Nanobody sequence changes against a Streptomyces SH3b domain-containing protein

The target was an SH3b domain-containing protein from Streptomyces: MRTPARLVALTSAALLTTGGATLAVAPTASAVSMPSKCQYAWNTPHYAKTTAVVNLRTGPSTSYSSKGNLSKRTRFTHYCIAYPHGKNWAWGKVTSGPNKGKRGWVYYKYLTL

The starting nanobody, numbered sequentially along its chain, was: QVQLQESGGGLVQPGGSLRLSCAASGFKIGETEMYWVRQAPEKGLEWVSTIMRGYHITYYKESVKGRFTVSRDNAKNTLYLQMNSLKPEDAAQYYCATDDPDDGDGDIRYRGQGTQVTVSS

Co-folded model of the target and the binder:
């Protein structure tokens, strides 16, 4: 059971327990569980490739650990962004190359549109 | 080669409005992420607003959200900041800016000379 921590139980009833109803638990835009650091979620997956060798990070800044390097032209599907210091980081899943299947944050500047 | 030139600053009363312009050359602003940042005396650079590359999605520092609007005109290669309901705490030197290839640590490398916004008390 995943919850929005706050009980926007204002919606309450026979719906899901927290977050004020089923609305909070329905990931209609994506089948992917998004990290809490997401600040803007896409309504559909965005398919991109890296434009440089980049770190796949555990969070949306260079202060977070790297999970590995992605070679140039690595396919990356992203679902949300965060901009904790005004610069965009995309969260998603690597879909090609040695890091295929890994999830993490990539600096948005280095993703194709 | 990248050049940015801000203009449109001035003196306004609290509650007033200003529109800043940033003329860019040496790159296309529609293909880069653009920022407005500001600096008050003896303070570091403060992020104000971002316009996302490739989209009409804009982000704002919480304290200016609803009062400031960033936009761009790709044909004129110009970035704008419409500032409404100005407060004394908005007084600062304002810069438009873009990333460089090496600023993964969040530092802004390319910015103009700035334009001063002064809000009289």
């Amino acid at each position: 059971m995943r919850t929005p921590a706050r009980l926007v139980a204002l919606t309450s009833a026979a719906l899901l327990t927290t977050g004020g109803a089923t609305l909070a638990v329905a990931p209609t835009a994506s089948a992917v569980s998004m990290p809490s650091k997401c600040q803007y979620a896409w309504n559909t997956p965005h398919y991109a490739k890296t434009t440089a060798v980049v770190n796949l990070r555990t969070g949306p800044s260079t202060s977070y650990s790297s999970k590995g390097n992605l070679s140039k032209r690595t396919r990356f599907t992203h679902y949300c962004i965060a901009y904790p210091h005004g610069k965009n980081w995309a969260w998603g899943k690597v879909t090609s190359g040695p890091n295929k299947g890994k999830r993490g944050w990539v600096y948005y500047k280095y993703l194709t549109l | 080669q990248v050049q940015l030139q801000e203009s449109g600053g001035g003196l306004v009363q609290p509650g007033g409005s200003l529109r800043l312009s940033c003329a860019a050359s040496g790159f296309k602003i529609g293909e880069t992420e653009m920022y407005w940042v500001r600096q008050a005396p003896e303070k570091g650079l403060e992020w104000v607003s971002t316009i996302m590359r490739g989209y009409h999605i804009t982000y704002y520092k919480e304290s200016v959200k609803g009062r400031f609007t960033v936009s761009r005109d790709n044909a004129k290669n110009t970035l704008y900041l419409q500032m409404n309901s100005l407060k004394p705490e908005d007084a600062a030197q304002y810069y438009c800016a873009t990333d460089d290839p090496d600023d993964g640590d969040g530092d802004i490398r390319y910015r103009g000379q700035g334009t001063q916004v002064t809000v009289s008390s």

All structures and effects of sequence changes were inferred from computer predictions, and none was measured.

The first candidate, R53W with Y59I and G104N, ranked lower than the starting design, which remained the parent sequence. Binder Arg53 in CDR2 had hydrogen-bonded to the backbone of target Tyr108 and Leu111, which tryptophan probably could not reproduce. Binder Tyr59 had rested against target Tyr83 and Asn88, while Gly104 had only grazed the target. The candidate could not be placed reliably, leaving its own contacts unknown.

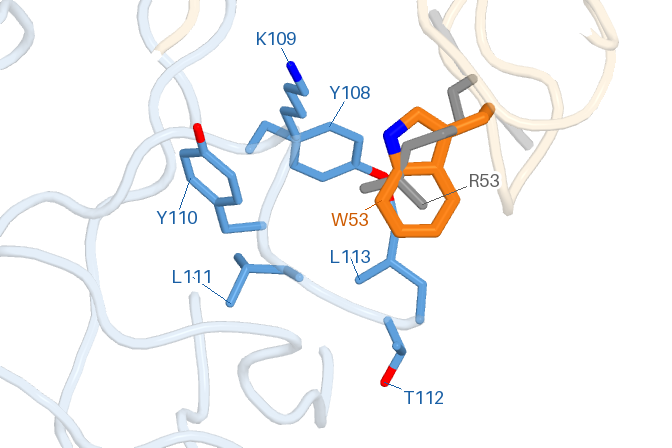
R53W near target Tyr108, Leu111 and Leu113, with the old side chain gray, the new one orange and target residues blue. Throughout, dashed lines are the polar contacts of just the one model drawn; some don't hold up in repeat predictions, and the text doesn't count them.

Pairing M52R with G104T also ranked lower. Binder Met52 had lain against target Trp42, Ile81 and Tyr108, a largely nonpolar patch where burying a charge would likely be costly. No dependable model of the complex emerged to confirm this.

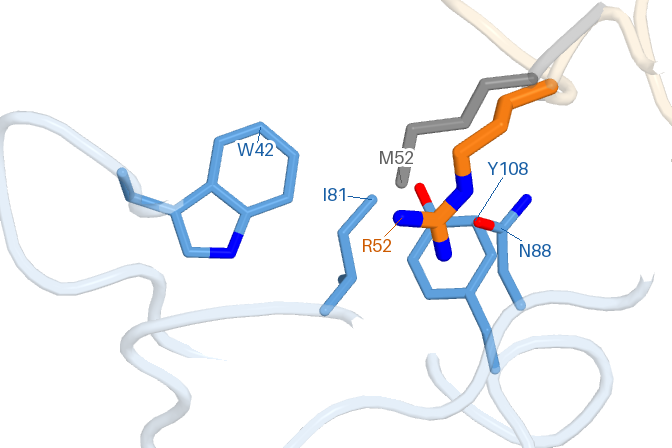
M52R, laid onto the parent's pose, with target Trp42, Ile81 and Tyr108.

With E33L and D103E, the ranking fell. Binder Glu33 in CDR1 had hydrogen-bonded to the side chain and backbone of target Asn88, which a leucine side chain cannot do. Binder Asp103 had merely brushed target Tyr107. The candidate's placement was uncertain.

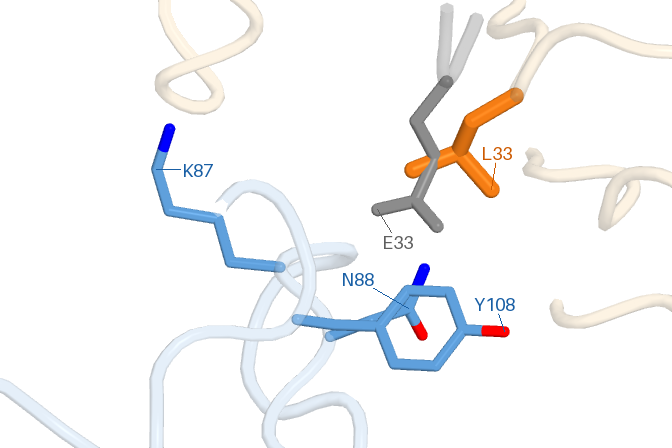
E33L beside target Lys87, Asn88 and Tyr108.

Y35N, R53N and I108R together ranked below the parent sequence. Asparagine was probably too short to replace either binder Tyr35 against target Gly86 and Lys87, or binder Arg53 along the target backbone. I108R also added positive charge at a position near target Lys87. No reliable arrangement was predicted.

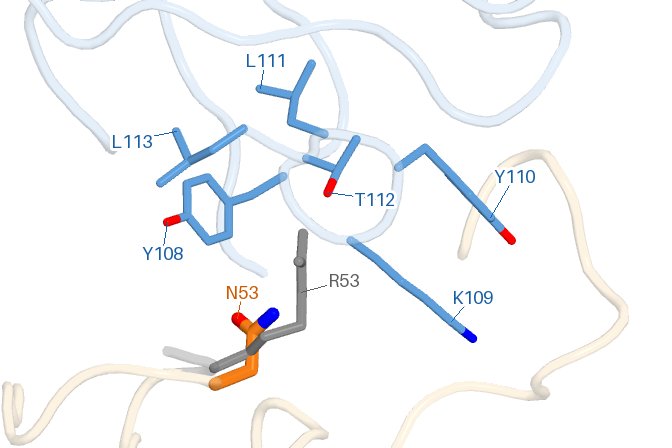
R53N with the target stretch from Tyr108 to Leu113.

The candidate carrying Y35F and G104P ranked higher and became the parent sequence. Binder Phe35 lay against target Gly86 and Lys87 as tyrosine had, suggesting that the hydroxyl was dispensable. Binder Pro104 brushed target Tyr107, whereas glycine had brushed target Thr62. These contacts did not explain the gain, though proline may have stiffened CDR3 in a useful shape.

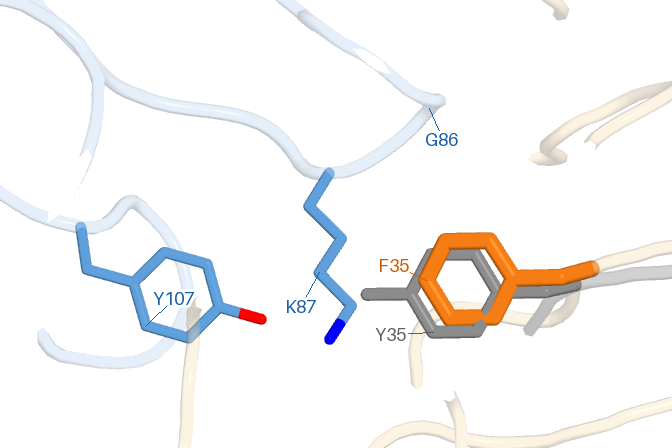
Y35F beside target Gly86, Lys87 and Tyr107.

Y55G with D105E ranked far lower. Glycine removed the ring that binder Tyr55 had set against target Trp42 and may have loosened CDR2. Binder Asp105 had leaned on target Thr62, but without a trustworthy model, the glutamate's contacts could not be read.

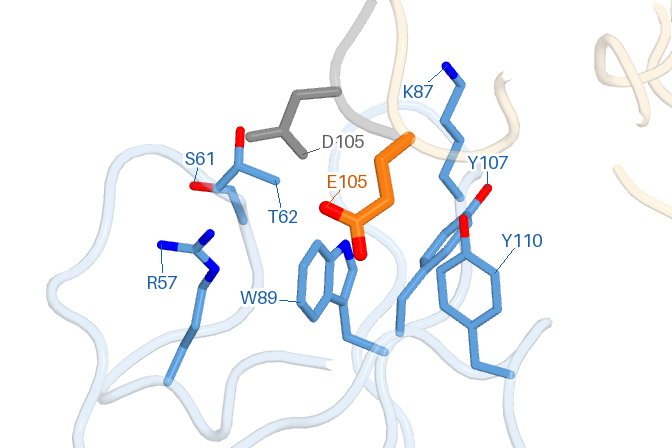
D105E, laid onto the parent's pose, with target Arg57, Thr62 and Trp89.

D105E, this time with G106Q and R109Y, ranked far higher, and all three swaps were carried forward. Binder Glu105, one methylene longer than aspartate, formed a salt bridge with target Arg57 and lay against target Thr62, Trp89, Tyr107 and Tyr110. Binder Gln106 kept the backbone hydrogen bond to target Lys87 and added a side-chain bond to target Thr62. Binder Tyr109 settled against target Lys87, where arginine had made no lasting contact. Any of these could have contributed, but the result pointed to Y55G as the likelier liability in the preceding candidate.

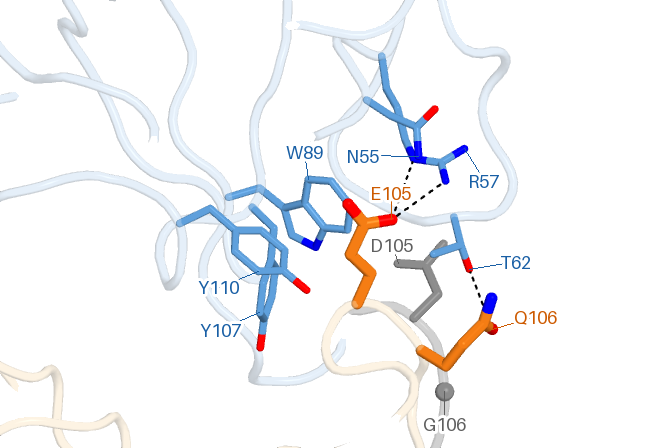
D105E and G106Q, with the old binder laid onto the new pose, among target Arg57, Thr62, Trp89 and Tyr107.

R53Y and Y59D sent the ranking far lower. Tyrosine lacked the guanidinium group with which binder Arg53 had engaged the target backbone, and aspartate put a small charged group where binder Tyr59 had met target Tyr83. Either loss could explain why no convincing complex was predicted.

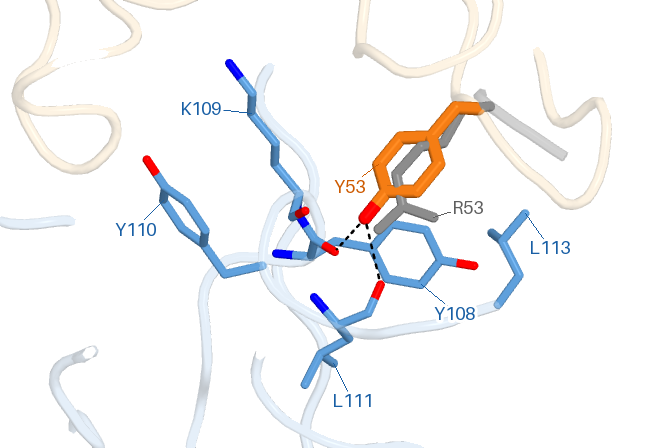
R53Y near target Tyr108, Leu111 and Leu113.

A candidate combining G54M, Y55R and Q106V ranked far lower too. Binder Met54 gained packing against target Leu113. Binder Arg55 hydrogen-bonded to target Tyr108 but gave up tyrosine's contacts with target Trp42 and His46. Binder Val106 kept the backbone bond to target Lys87 while losing target Thr62. The losses apparently outweighed the gains.

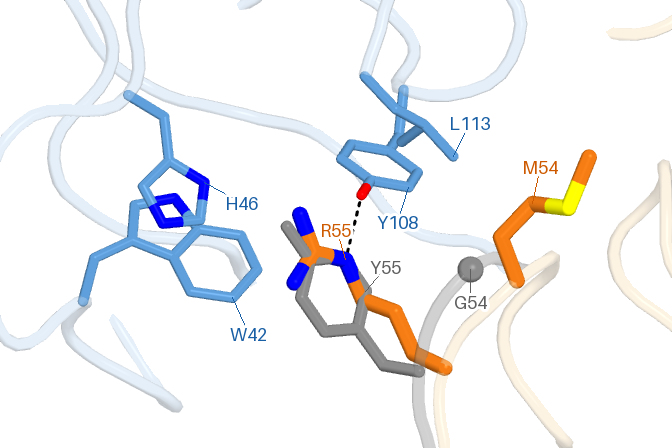
Y55R and G54M with target Trp42, His46, Tyr108 and Leu113.

E33F, R53G and I108V ranked far below the parent sequence. Glycine removed the side chain of binder Arg53, and phenylalanine may have crowded the spot where binder Glu33 had touched target Tyr108. Binder Ile108 had bonded to target Lys87 through its backbone, which valine could in principle preserve. The model was too uncertain to check.

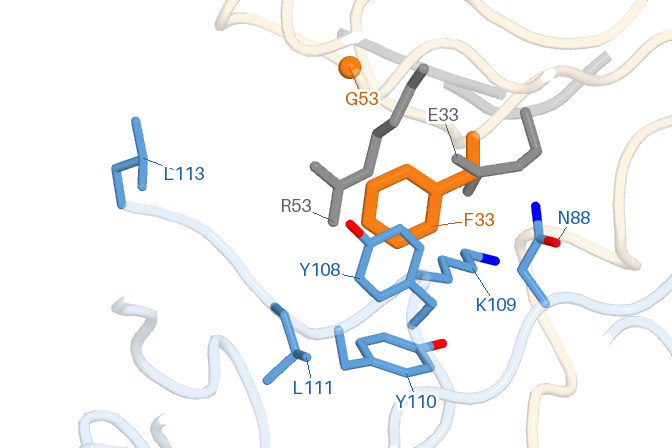
E33F and R53G near target Asn88, Tyr108 and Leu111.

E33T, G54L and Y59F left the ranking about level and were not kept. Binder Leu54 reached target Tyr108 and Leu113, and binder Phe59 met target Tyr40 and Ile81 as well as Tyr83. However, binder Thr33 only grazed target Asn88, binder Met52 lost target Trp42, and binder Arg53 stopped packing against the residues that Leu54 now touched. Contacts seemed to have been traded with little net benefit.

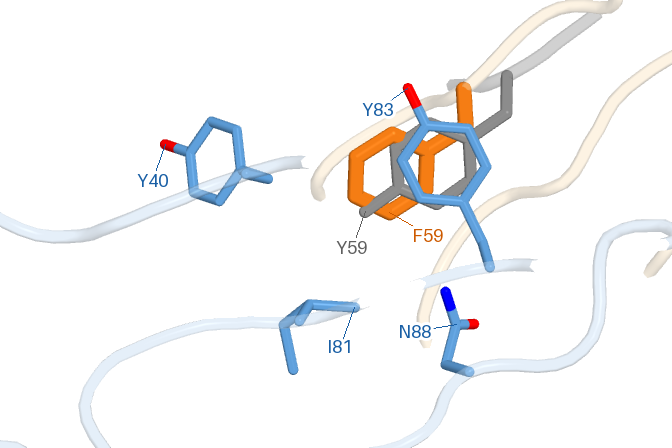
Y59F among target Tyr40, Ile81, Tyr83 and Asn88.

When E33F was paired with Y55I, the candidate ranked far lower. Isoleucine could not supply binder Tyr55's hydrogen bond to target His46 or its ring against target Trp42, and phenylalanine again added bulk near target Tyr108. The binder found no well-defined position on the target.

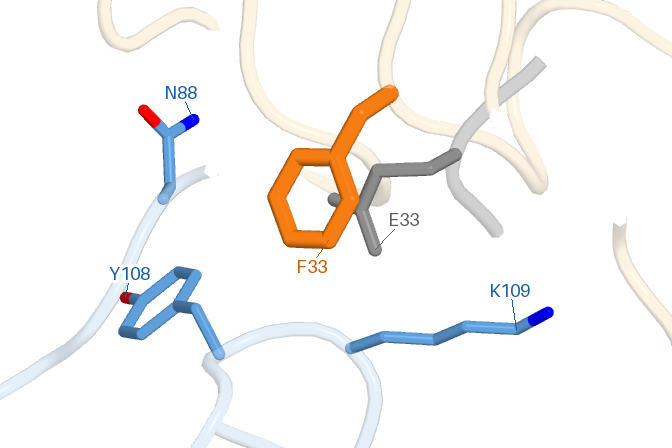
E33F beside target Asn88, Tyr108 and Lys109.

R53S with Y55F likewise ranked far lower. Phenylalanine retained the ring of binder Tyr55 but lacked the hydroxyl for bonding to target His46. Serine probably could not span the distance from binder position 53 to the backbone of target Tyr108 and Leu111. Again, the placement was unreliable.

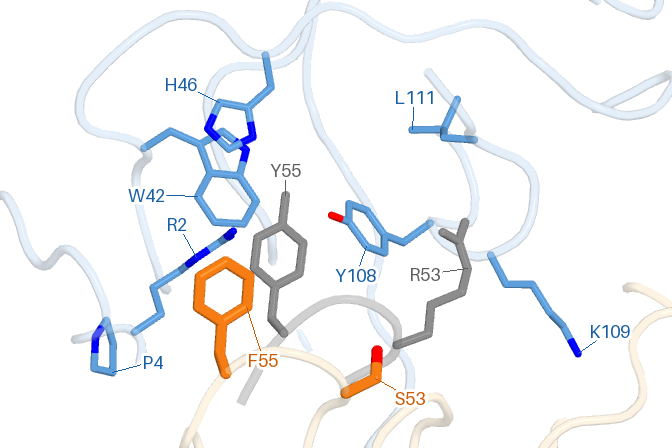
Y55F and R53S with target Trp42, His46, Tyr108 and Leu111.

Y59W and P101E ranked far higher, and both entered the parent sequence. Where tyrosine had touched only target Tyr83, binder Trp59 spread across target Ile81, Tyr83, Gly86 and Asn88 and hydrogen-bonded to the Gly86 backbone. An indole offers both a broad face and an NH donor, which appeared to suit this site. Binder Glu33 also regained a hydrogen bond to target Asn88, while binder Tyr55 left target Trp42. Binder Glu101 made no persistent contact, so tryptophan was the likelier cause, although it was not tested alone.

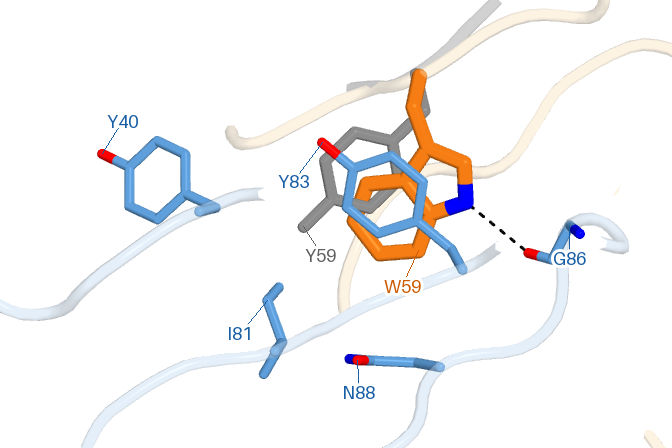
Y59W among target Ile81, Tyr83, Gly86 and Asn88.

H56N with the reversion Q106G ranked lower. Neither residue at binder position 56 engaged the target steadily. Binder Gly106 kept its backbone bond to target Lys87 but lost glutamine's hold on target Thr62. Neighboring contacts rearranged: binder Asp107 bonded to Thr62 instead, and binder Pro104 exchanged backbone bonds to target Lys87 and Tyr107 for bonding to target Tyr110. Glutamine may therefore have helped seat the loop.

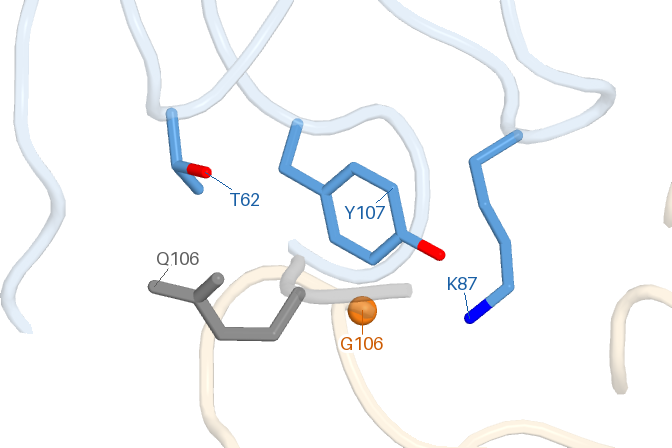
Q106G near target Thr62, Lys87 and Tyr107.

Reverting both E105D and Q106G ranked far lower. Binder Asp105 still formed the salt bridge with target Arg57 and touched target Asn55 and Thr62, but no longer lay against target Trp89 and Tyr107. Binder Gly106 again lost Thr62. The steeper fall than in the preceding candidate suggested that glutamate's length mattered beyond its charge.

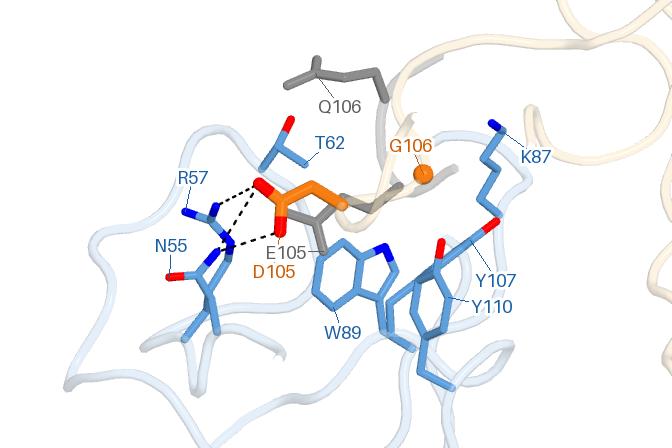
E105D and Q106G with target Arg57, Thr62, Trp89 and Tyr107.

The ranking was far lower for W59Y with Y109H. Binder Tyr59 retained target Tyr83 and Asn88 but lost target Ile81 and Gly86, and binder His109 did not maintain the packing against target Lys87. Hydrogen bonds from binder Gln106 to target Thr62 and binder Ile108 to target Lys87 also disappeared. Renewed contacts at binder Tyr55 evidently did not compensate.

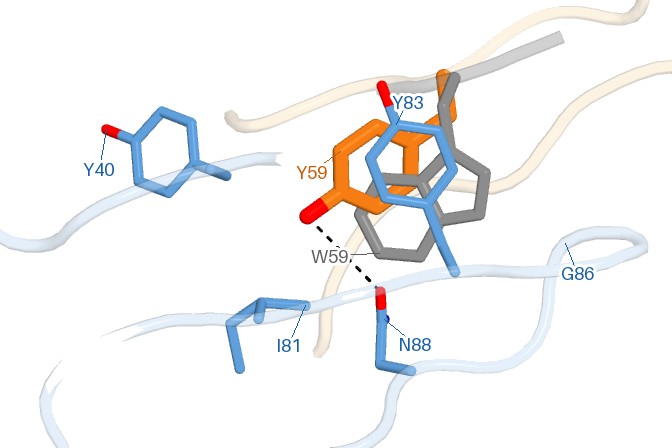
W59Y beside target Ile81, Tyr83, Gly86 and Asn88.

R53H, Y55I and W59Y together ranked far lower. Binder His53 still touched target Tyr108 and Leu113 but made none of arginine's hydrogen bonds, and binder Tyr59 lost the bond to target Gly86. Binder Ile55 gained contact with target Trp42 while binder Met52 and Ile57 lost it, suggesting a poorer fit across CDR2.

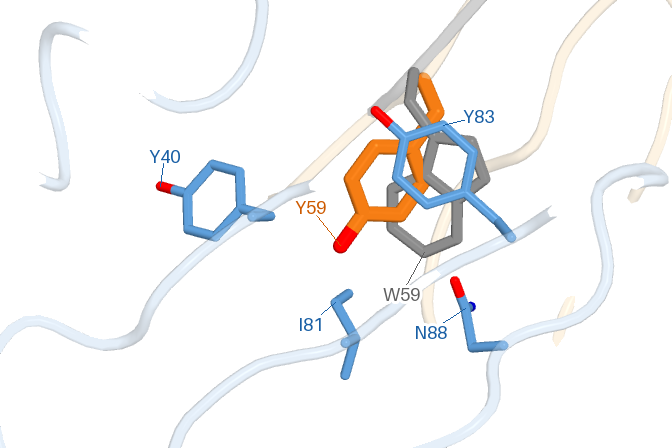
W59Y, with the old binder laid onto the new pose, near target Tyr40, Ile81 and Tyr83.

The candidate with F35G, I57P and Y109F ranked far below the parent sequence. Neither binder Gly35 nor Phe109 kept contact with target Lys87, and binder Pro57 held target Tyr40 but lost target Trp42. The binder shifted, and its Trp59 no longer bonded to target Gly86. Removing a ring and constraining the CDR2 backbone may each have contributed.

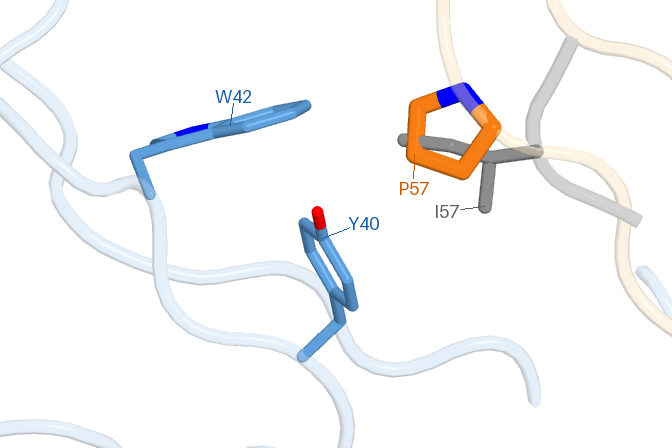
I57P beside target Tyr40 and Trp42.

The best design overall was the one formed by adding Y59W and P101E. It also carried Y35F, G104P, D105E, G106Q and R109Y, ranked far higher than the start, and had a confidently predicted interface. Its sequence was: QVQLQESGGGLVQPGGSLRLSCAASGFKIGETEMFWVRQAPEKGLEWVSTIMRGYHITWYKESVKGRFTVSRDNAKNTLYLQMNSLKPEDAAQYYCATDDEDDPEQDIYYRGQGTQVTVSS

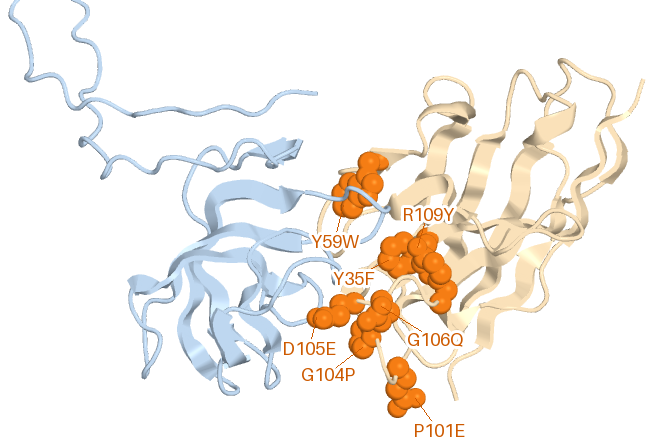
The whole final complex, with the target pale blue, the binder pale orange and side chains that differ from the start as orange spheres.

In CDR2, the predictions favored tryptophan at binder position 59, covering target Ile81 and Tyr83 while bonding to the Gly86 backbone. They favored nonpolar side chains such as binder Met52 and Ile57 around target Trp42, and binder Arg53 for hydrogen bonds to the backbone of target Tyr108 and Leu111. Binder Trp47 and Thr50 also met the target loop around Gly86 but were never varied.

In CDR3, the predictions favored glutamate at 105, long enough to meet both target Arg57 and the nearby aromatic rings, and glutamine at 106 to bond with target Thr62, with proline at 104 possibly steadying the loop. Target Lys87 was a focal point, held by a salt bridge from binder Asp99, by CDR3 backbone hydrogen bonds, and by the rings of binder Phe35 and Tyr109.

The predictions disfavored candidates with large nonpolar residues at binder position 33, small ones at 35, charge at 52 or 59, proline at 57, or shortened side chains at 105 and 106. Every candidate that replaced binder Arg53 or Tyr55 ranked lower, although Tyr55's faint contacts in the best design did not explain that sensitivity. Because swaps always came in groups, these preferences remained inferences about predicted binding, best supported where several candidates agreed.